Student: The target is a STAS/SEC14 domain-containing protein from Hymenobacter.

Target sequence: MTPELPYISITFRADLTLLIVRWLRDVSQAELQQGYGQVLAIALEHQARHWLIDSRRRNQSDEAMVSWLAQEYLPGISARLQGQSVRLACLVAATWQPAAAGATPLAVLAKAPAQGSSHYHIQLFGDEGAAMQWLRDRE

Starting binder sequence: SEESERYLASLAEKLLKDPSKSLEEKMEILYRAGREVKKETGESGLVFYEIYKRPFSAYFEKAGDREKREEVENFLSLYFLL

Computed backbone of the complex, before any changes:
């Protein structure tokens, strides 16, 4: 099943065992949460543990979005995938600059649950080929 | 710029060698230094992400501590998404 949302493309490549997520524009907090909810639903359908997340068309991120990812979404995805590790390769534009925010990233991340349990691993890339290679490397 | 990159890389190496600071203290110092350089230079966040990630990842990979390596890499990835 491939739910249609106008701001996100989600495709599972069975030949690569890879979930490909492409954000198509900037989104609101509600759209972010709805889109990532759909990503997880599709990952559950296919037991996808390797995710490519293309955010190169997004120009905005803020404390509320990253806080939700760090505190609510990412810590719980492995439990939803039966305790399996998940790798997320996030593509950002090479010229991307985060919005100036009032809160420090350390303060935001200090409120997150402990993340060192090896249930997820996220890295940033500017190059899709490098991202794909990292997702294919043996753990 | 090359000067900014050398400054931050040198700071990271100095902090890794400092046994009197916790990892959290080291990350806070690097965060503050990087934020000031980023405000002044306008360099891409990916440039700073790679400058910080390389020495910390290498340190924990050499120590054989996969969990800490992934924890630090997750922190850096989320930090630079802000």
């Amino acid at each position: 099943m491939t739910p249609e949302l106008p701001y996100i493309s989600i495709t599972f490549r069975a030949d690569l065992t890879l979930l490909i997520v492409r954000w198509l524009r900037d989104v609101s907090q509600a759209e972010l949460q709805q889109g990532y909810g759909q990503v997880l639903a599709i990952a559950l359908e296919h037991q996808a543990r390797h995710w490519l997340i293309d955010s190169r068309r997004r120009n905005q991120s803020d404390e509320a979005m990253v806080s939700w990812l760090a505190q609510e979404y990412l810590p719980g995805i492995s439990a939803r995938l039966q305790g399996q590790s998940v790798r997320l390769a996030c593509l950002v534009a090479a010229t991307w600059q985060p919005a100036a925010a009032g809160a420090t990233p350390l303060a935001v991340l200090a409120k997150a649950p402990a993340q060192g349990s090896s249930h997820y691993h996220i890295q940033l890339f500017g190059d899709e080929g490098a991202a794909m290679q990292w997702l294919r490397d043996r753990e | 710029s090359e000067e900014s990159e050398r400054y931050l890389a040198s700071l990271a190496e100095k902090l890794l060698k400092d046994p009197s600071k916790s990892l959290e203290e080291k990350m806070e110092i690097l965060y503050r230094a990087g934020r000031e350089v980023k405000k002044e230079t306008g360099e891409s966040g990916l440039v700073f992400y790679e400058i910080y990630k390389r020495p910390f990842s290498a340190y924990f990979e050499k120590a054989g501590d996969r969990e800490k390596r992934e924890e630090v890499e997750n922190f850096l990835s989320l930090y630079f998404l802000l």

All structures and binding effects discussed here are computed, not measured.

Is the binder variant Glu67→Phe/Leu81→Arg an improvement or a regression?

Tutor: A large predicted regression, so the starting design remains our template. Binder Leu81 rests against target Leu124 and hydrogen-bonds through its backbone to target Ser61, while binder Glu67 only grazes a target loop. The variant cannot be placed reliably, so its contacts are unknown. A charge in place of the packed leucine is a plausible cause.

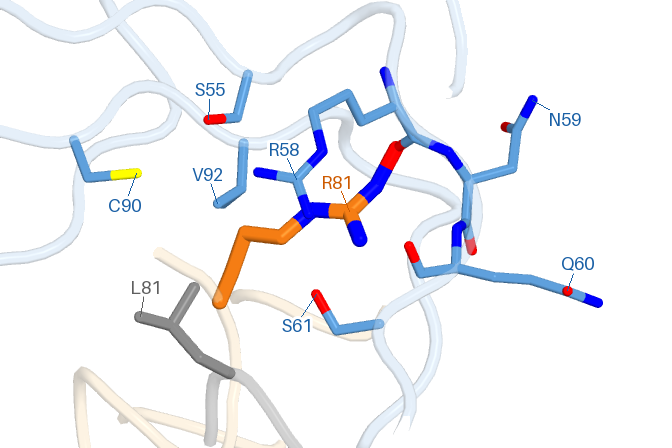
Leu81→Arg near target Gln60, Ser61 and Val92, with the old side chain gray, the new one orange and target residues blue. Only one of the repeated predictions is pictured each time, with dashes for its possible hydrogen bonds; the text goes by what most predictions agree on, which may be fewer bonds.

Student: Which way does Tyr31→Phe/Leu46→His shift affinity?

Tutor: Downward, by prediction. Binder Tyr31 lies against target Pro105, but phenylalanine finds no lasting partner. Binder Leu46, on helix 3, nestles among target Val92, Leu124 and Phe125, whereas histidine reaches only Phe125 and Gly126. Both mutations give up nonpolar packing, and either could be responsible.

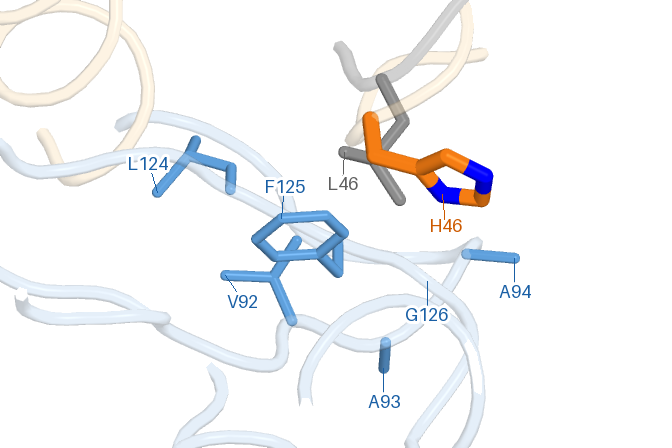
Leu46→His beside target Val92, Leu124, Phe125 and Gly126.

Student: Suppose I introduce Lys21→Phe/Leu46→Glu. What happens to binding?

Tutor: Predicted binding falls sharply. Binder loop position 21 has no stable contact either way. Glu46 hydrogen-bonds to the backbone of target Gly126 but abandons leucine's packing, and binder Ser44 loses its bond to the backbone of target Ala94. A carboxylate is costly to strip of water and probably suits this greasy patch poorly.

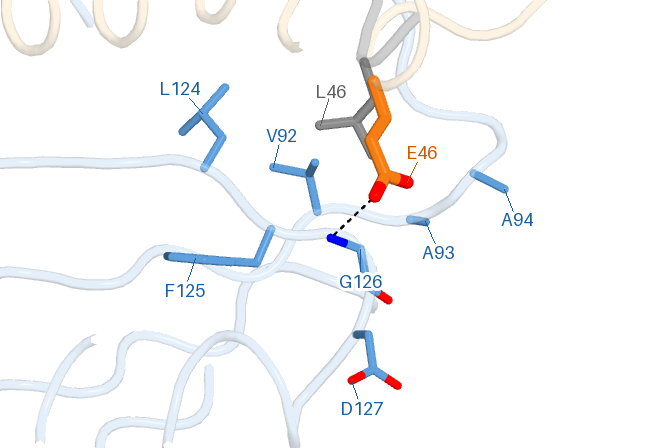
Leu46→Glu beside target Val92, Ala94, Phe125 and Gly126.

Student: Is Phe75→Met/Leu78→Phe better or worse than the template?

Tutor: Better in the predictions, and it becomes the template. Both positions lie on binder helix 4. Met75 only brushes target Leu106 and Leu109, where phenylalanine was packed. Phe78 keeps leucine's contacts with target Ala70, Leu74 and Leu109 and adds Val66 and Tyr120. The ring may fill this hydrophobic pocket more fully, though the mutations' effects cannot be separated.

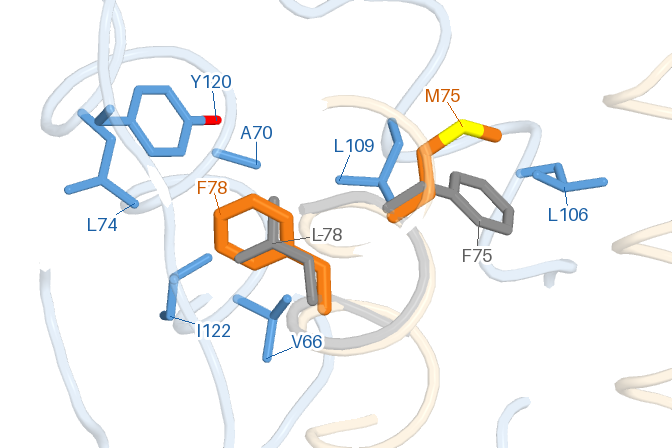
Leu78→Phe and Phe75→Met among target Val66, Ala70, Leu74, Leu106, Leu109 and Tyr120.

Student: In which direction does Glu70→Leu/Glu73→Ser move affinity?

Tutor: It is expected to drop. On binder helix 4, Leu70 leans on target His121 as glutamate does. Binder Glu73 hydrogen-bonds to target His121 and Gln123, but the shorter serine reaches only His121. Losing that bridge may matter, and binder Arg66 also stops packing against target Glu139.

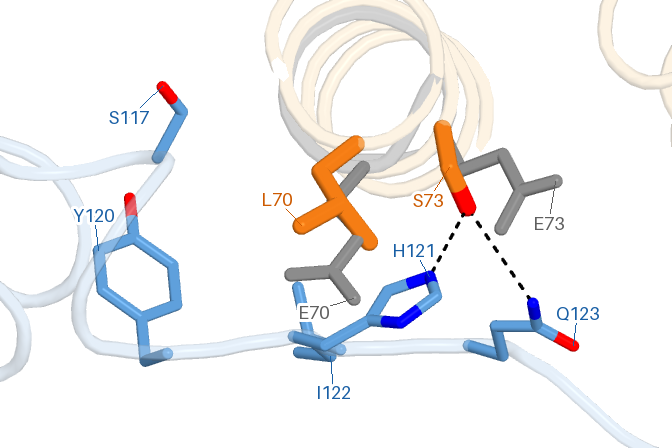
Glu73→Ser and Glu70→Leu near target His121 and Gln123.

Student: What happens if I introduce Glu67→Lys/Glu73→Tyr?

Tutor: Computed binding decreases greatly. Position 67 loses only a faint touch on target Gly116. Tyr73 lies against target Gln123 but makes none of glutamate's hydrogen bonds, suggesting that bulk cannot replace polar pairing here. Binder Arg35 also loses its bond to the backbone of target Ala101.

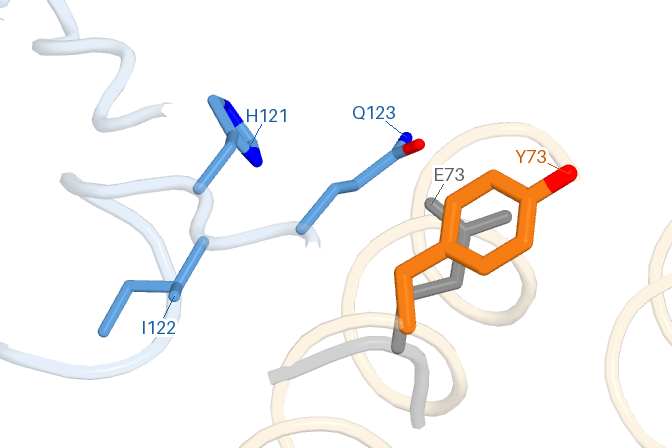
Glu73→Tyr beside target His121, Ile122 and Gln123.

Student: Is Tyr31→Ile/Phe78→Asp a gain or a setback?

Tutor: A predicted setback. Ile31, on binder helix 2, trades packing against target Pro105 for a glancing contact with Leu106. Asp78 merely skims the pocket that phenylalanine fills, and is probably too small and too charged for it. A new contact between binder Phe80 and target Pro98 comes alongside other losses.

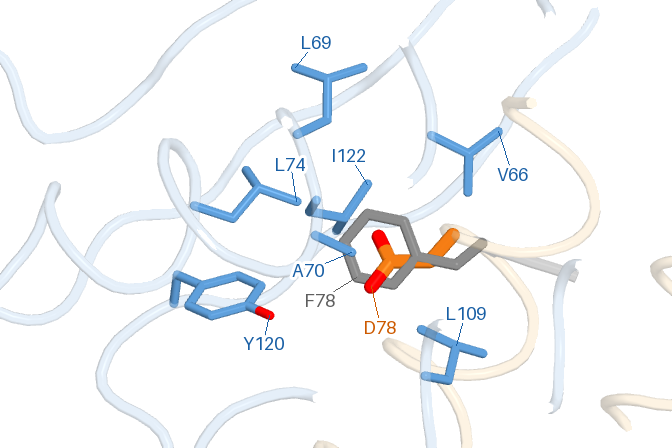
Phe78→Asp among target Leu74, Leu109, Tyr120 and Ile122.

Student: Where does Tyr49→Phe/Phe78→Trp send affinity?

Tutor: Steeply downward, as modelled. Without its hydroxyl, binder residue 49 still packs against target Leu124 but cannot hydrogen-bond to its backbone. Trp78 reaches target Leu69 and Ile122 and bonds to Tyr120, yet loses Leu109. The missing backbone bond and the larger ring could both contribute.

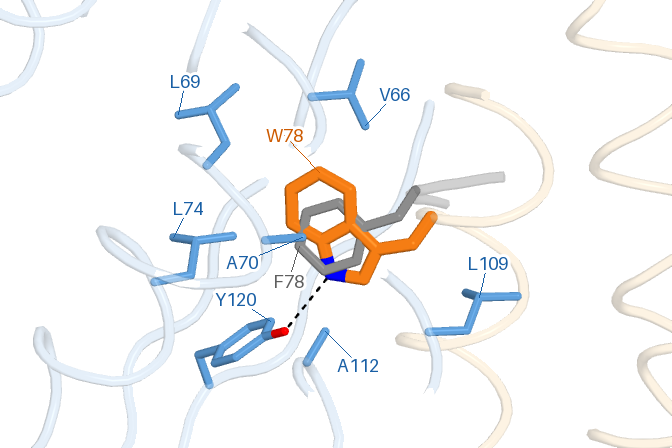
Phe78→Trp among target Val66, Leu69, Leu109 and Tyr120.

Student: And if I introduce Lys38→Asp/Phe78→Trp?

Tutor: Predicted binding decreases. Binder Lys38 hydrogen-bonds to target Gln97, which aspartate scarcely reaches. Trp78 again packs widely and bonds to target Tyr120 while losing Leu109. Both tryptophan variants fall short, hinting that fit matters more than size, though each carries another mutation.

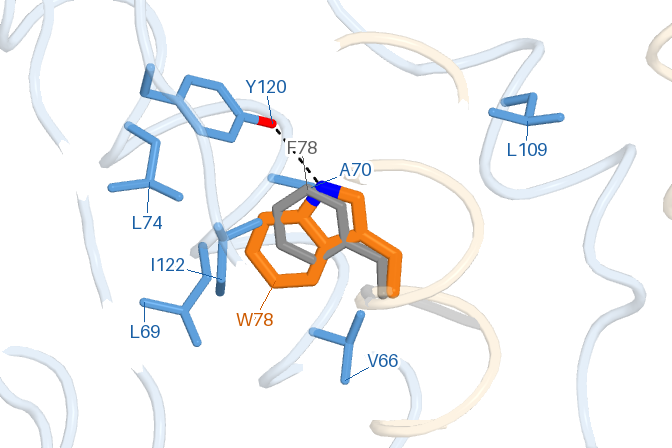
Phe78→Trp among target Leu69, Leu74, Tyr120 and Ile122.

Student: Is Glu5→Arg/Leu82→Tyr an improvement or a regression?

Tutor: A predicted improvement, and both mutations join the template. Position 5, on binder helix 1, has no lasting target contact. At the binder's C-terminus, Tyr82 keeps leucine's packing with target Glu63, Val66 and Pro105 and its backbone bond to Ala99. It also spreads over target Ala99, Ala103 and Thr104 and hydrogen-bonds to the Ala103 backbone. A broad ring with a polar tip seems well suited to this loop.

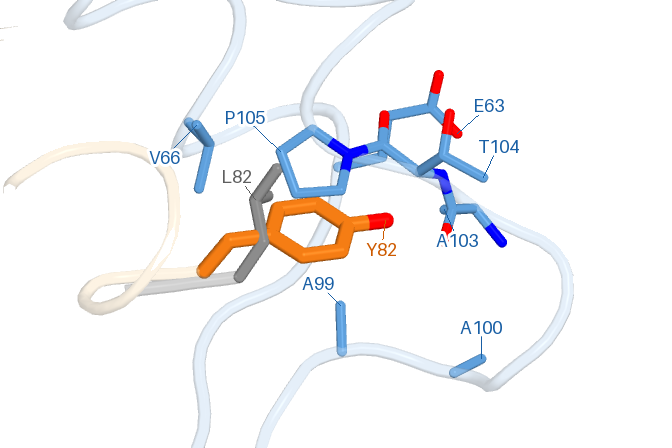
Leu82→Tyr near target Glu63, Val66, Ala99, Ala103 and Pro105.

Student: Which way does Leu46→Met/Phe78→Arg shift affinity?

Tutor: Far downward, by prediction. Met46 preserves leucine's contacts. Arg78 still lies along target Ala70 and Leu74, but hydrogen-bonds to Tyr120 and the backbones of Leu109 and Ala110, and the binder shifts position. Those bonds probably cannot repay the cost of putting a charge in a hydrophobic pocket.

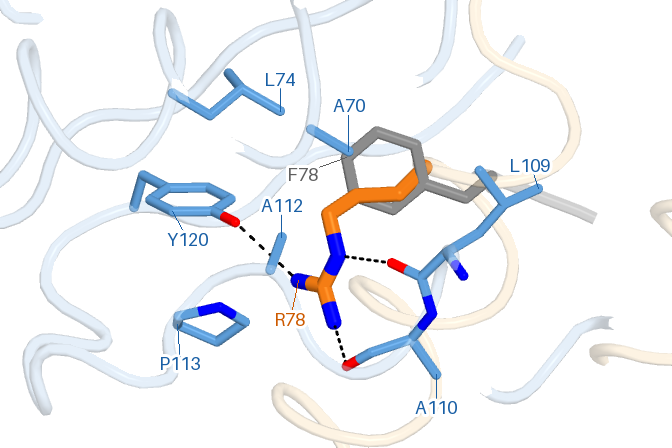
Phe78→Arg among target Ala70, Leu74, Leu109, Ala110 and Tyr120.

Student: What does introducing Lys53→Gln/Glu71→Leu do?

Tutor: Binding is expected to decrease. Lys53, on binder helix 3, hydrogen-bonds to target Gln123, which the shorter glutamine hardly touches. Neither residue at binder position 71 holds a contact, so the lost bond is the likelier explanation, perhaps with binder Tyr82 slipping off target Thr104.

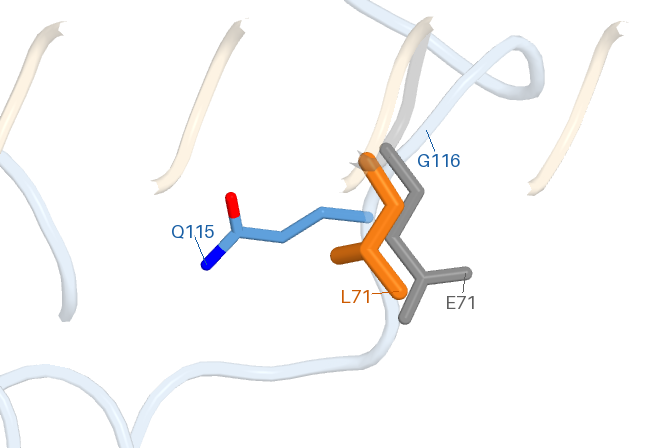
Glu71→Leu near target Gln115 and Gly116.

Student: Does Glu28→Ala/Leu81→Tyr improve on the template or fall behind?

Tutor: It falls far behind in predicted binding. Ala28 loses glutamate's contact with target Leu106, and Tyr81 loses leucine's with target Leu124. The binder shifts, and its Tyr82 gives up the backbone bond to target Ala99. As with arginine earlier, position 81 may have little room for a larger side chain.

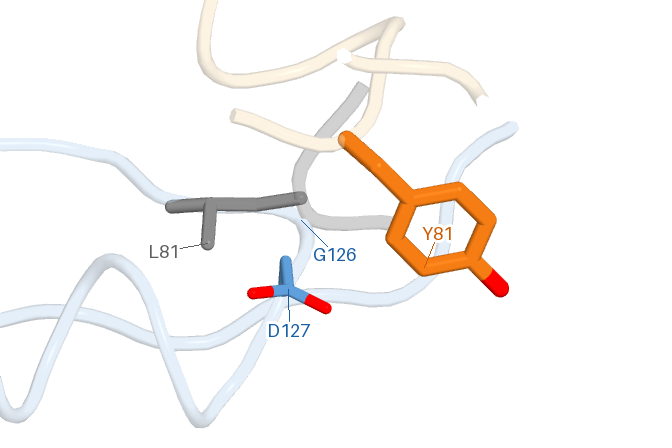
Leu81→Tyr near target Gly126 and Asp127, with the old binder laid onto the new pose.

Student: Does Arg5→Glu/Tyr79→Glu move affinity up or down?

Tutor: Down, by a wide computed margin. Position 5 still has no steady partner. Tyr79, on binder helix 4, covers target Pro105 and Leu109, whereas glutamate only grazes Pro98. Binder Leu46 also loses target Leu124. The nonpolar surface facing position 79 probably disfavors a charge.

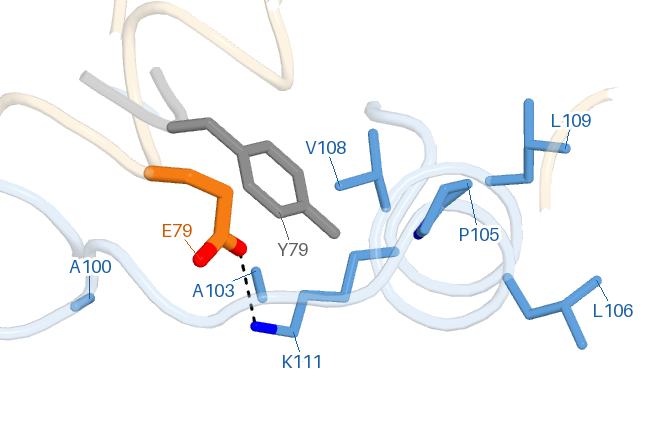
Tyr79→Glu near target Pro105, Leu106 and Leu109.

Student: Suppose I introduce Glu71→Asp/Tyr82→Ser. What follows?

Tutor: Modelled binding decreases. Asp71 gains a hydrogen bond to the backbone of target Gly116. Ser82 retains target Val66 and the backbone bond to Ala99 but sheds tyrosine's other contacts, a loss that seems to outweigh the gain.

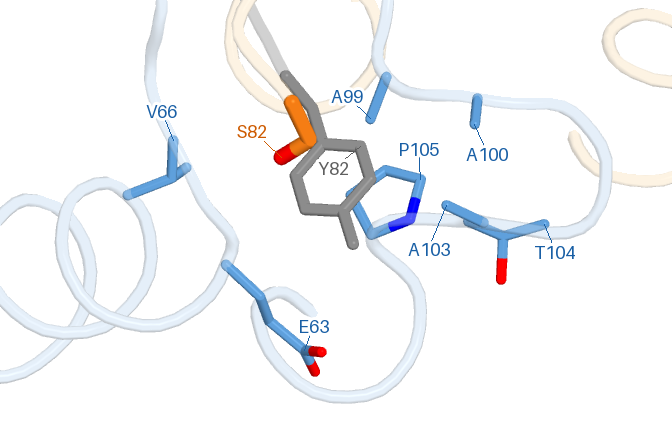
Tyr82→Ser near target Val66, Ala99, Ala103 and Pro105.

Student: Is Lys38→His/Tyr79→Leu a step forward or back?

Tutor: Forward in the predictions, making it the new template. Binder Lys38 has no stable contact in the outgoing template, while histidine settles against target Trp96 and Pro98 and bonds to the Trp96 backbone. Leu79 keeps target Pro105 but releases Leu109. Binder Tyr31 gains target Trp96 and a bond to the Ala99 backbone, while binder Tyr82 loses its own bond there. A closer fit of helix 2 against this loop may explain the gain, though neither mutation is tested alone.

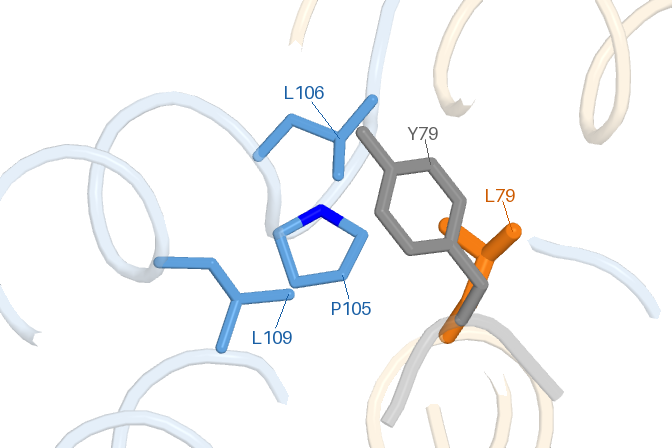
Tyr79→Leu beside target Pro105, Leu106 and Leu109.

Student: In which direction does Leu46→Glu/Leu79→Glu shift affinity?

Tutor: Strongly downward, by prediction. In the template, Leu46 meets target Leu124 and Phe125, and Leu79 meets target Pro105. The variant has no dependable bound arrangement to inspect, but the result matches the earlier variants with glutamate at these nonpolar sites.

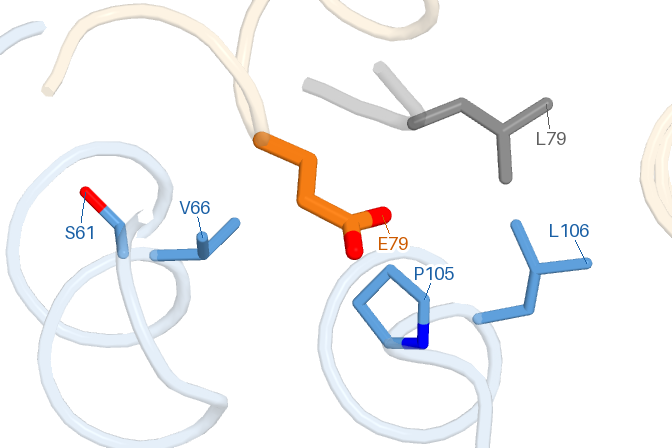
Leu79→Glu near target Val66, Pro105 and Leu106, with the variant laid onto the earlier design's pose.

Student: Which design is best overall?

Tutor: The one carrying Glu5→Arg/Lys38→His/Phe75→Met/Leu78→Phe/Tyr79→Leu/Leu82→Tyr. It is predicted to be far better than the start, with a confidently modelled interface.

Its sequence: SEESRRYLASLAEKLLKDPSKSLEEKMEILYRAGREVHKETGESGLVFYEIYKRPFSAYFEKAGDREKREEVENMLSFLFLY

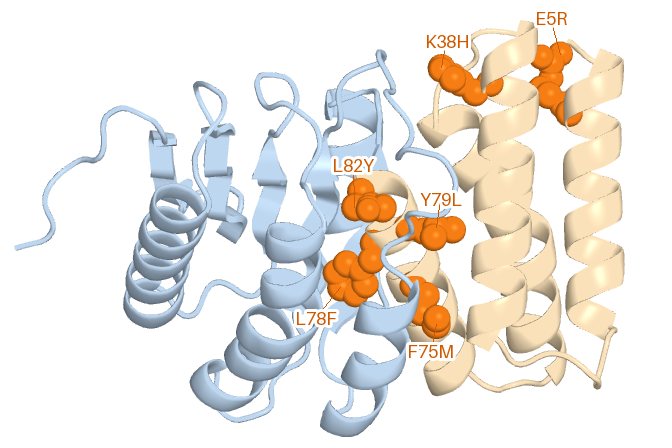
The final complex, with the target pale blue, the binder pale orange and side chains that differ from the start as orange spheres.

Student: So what does this target want from a binder?

Tutor: Because the mutations come in pairs, single-position preferences are inferences. The predictions favor well-fitted hydrophobic side chains: binder Phe78 in the pocket of target Val66, Ala70, Leu74 and Tyr120, binder Leu46 and Leu81 against target Leu124, and binder Leu79 on target Pro105.

They also favor polar partners along the target strand from Tyr120 to Leu124. Binder Tyr49, Asn74 and Ser77 bond to its backbone, though the latter two are never varied, while binder Lys53 and Glu73 are long enough to bond to its side chains. Against the target loop from Trp96 to Pro105, they favor rings that can both pack and hydrogen-bond, as in binder Tyr31, His38 and Tyr82.

They argue against charges at binder positions 46, 78, 79 and 81, larger rings at 78 and 81, a small residue at 82, and giving up the hydrogen bonds at 49, 53 and 73.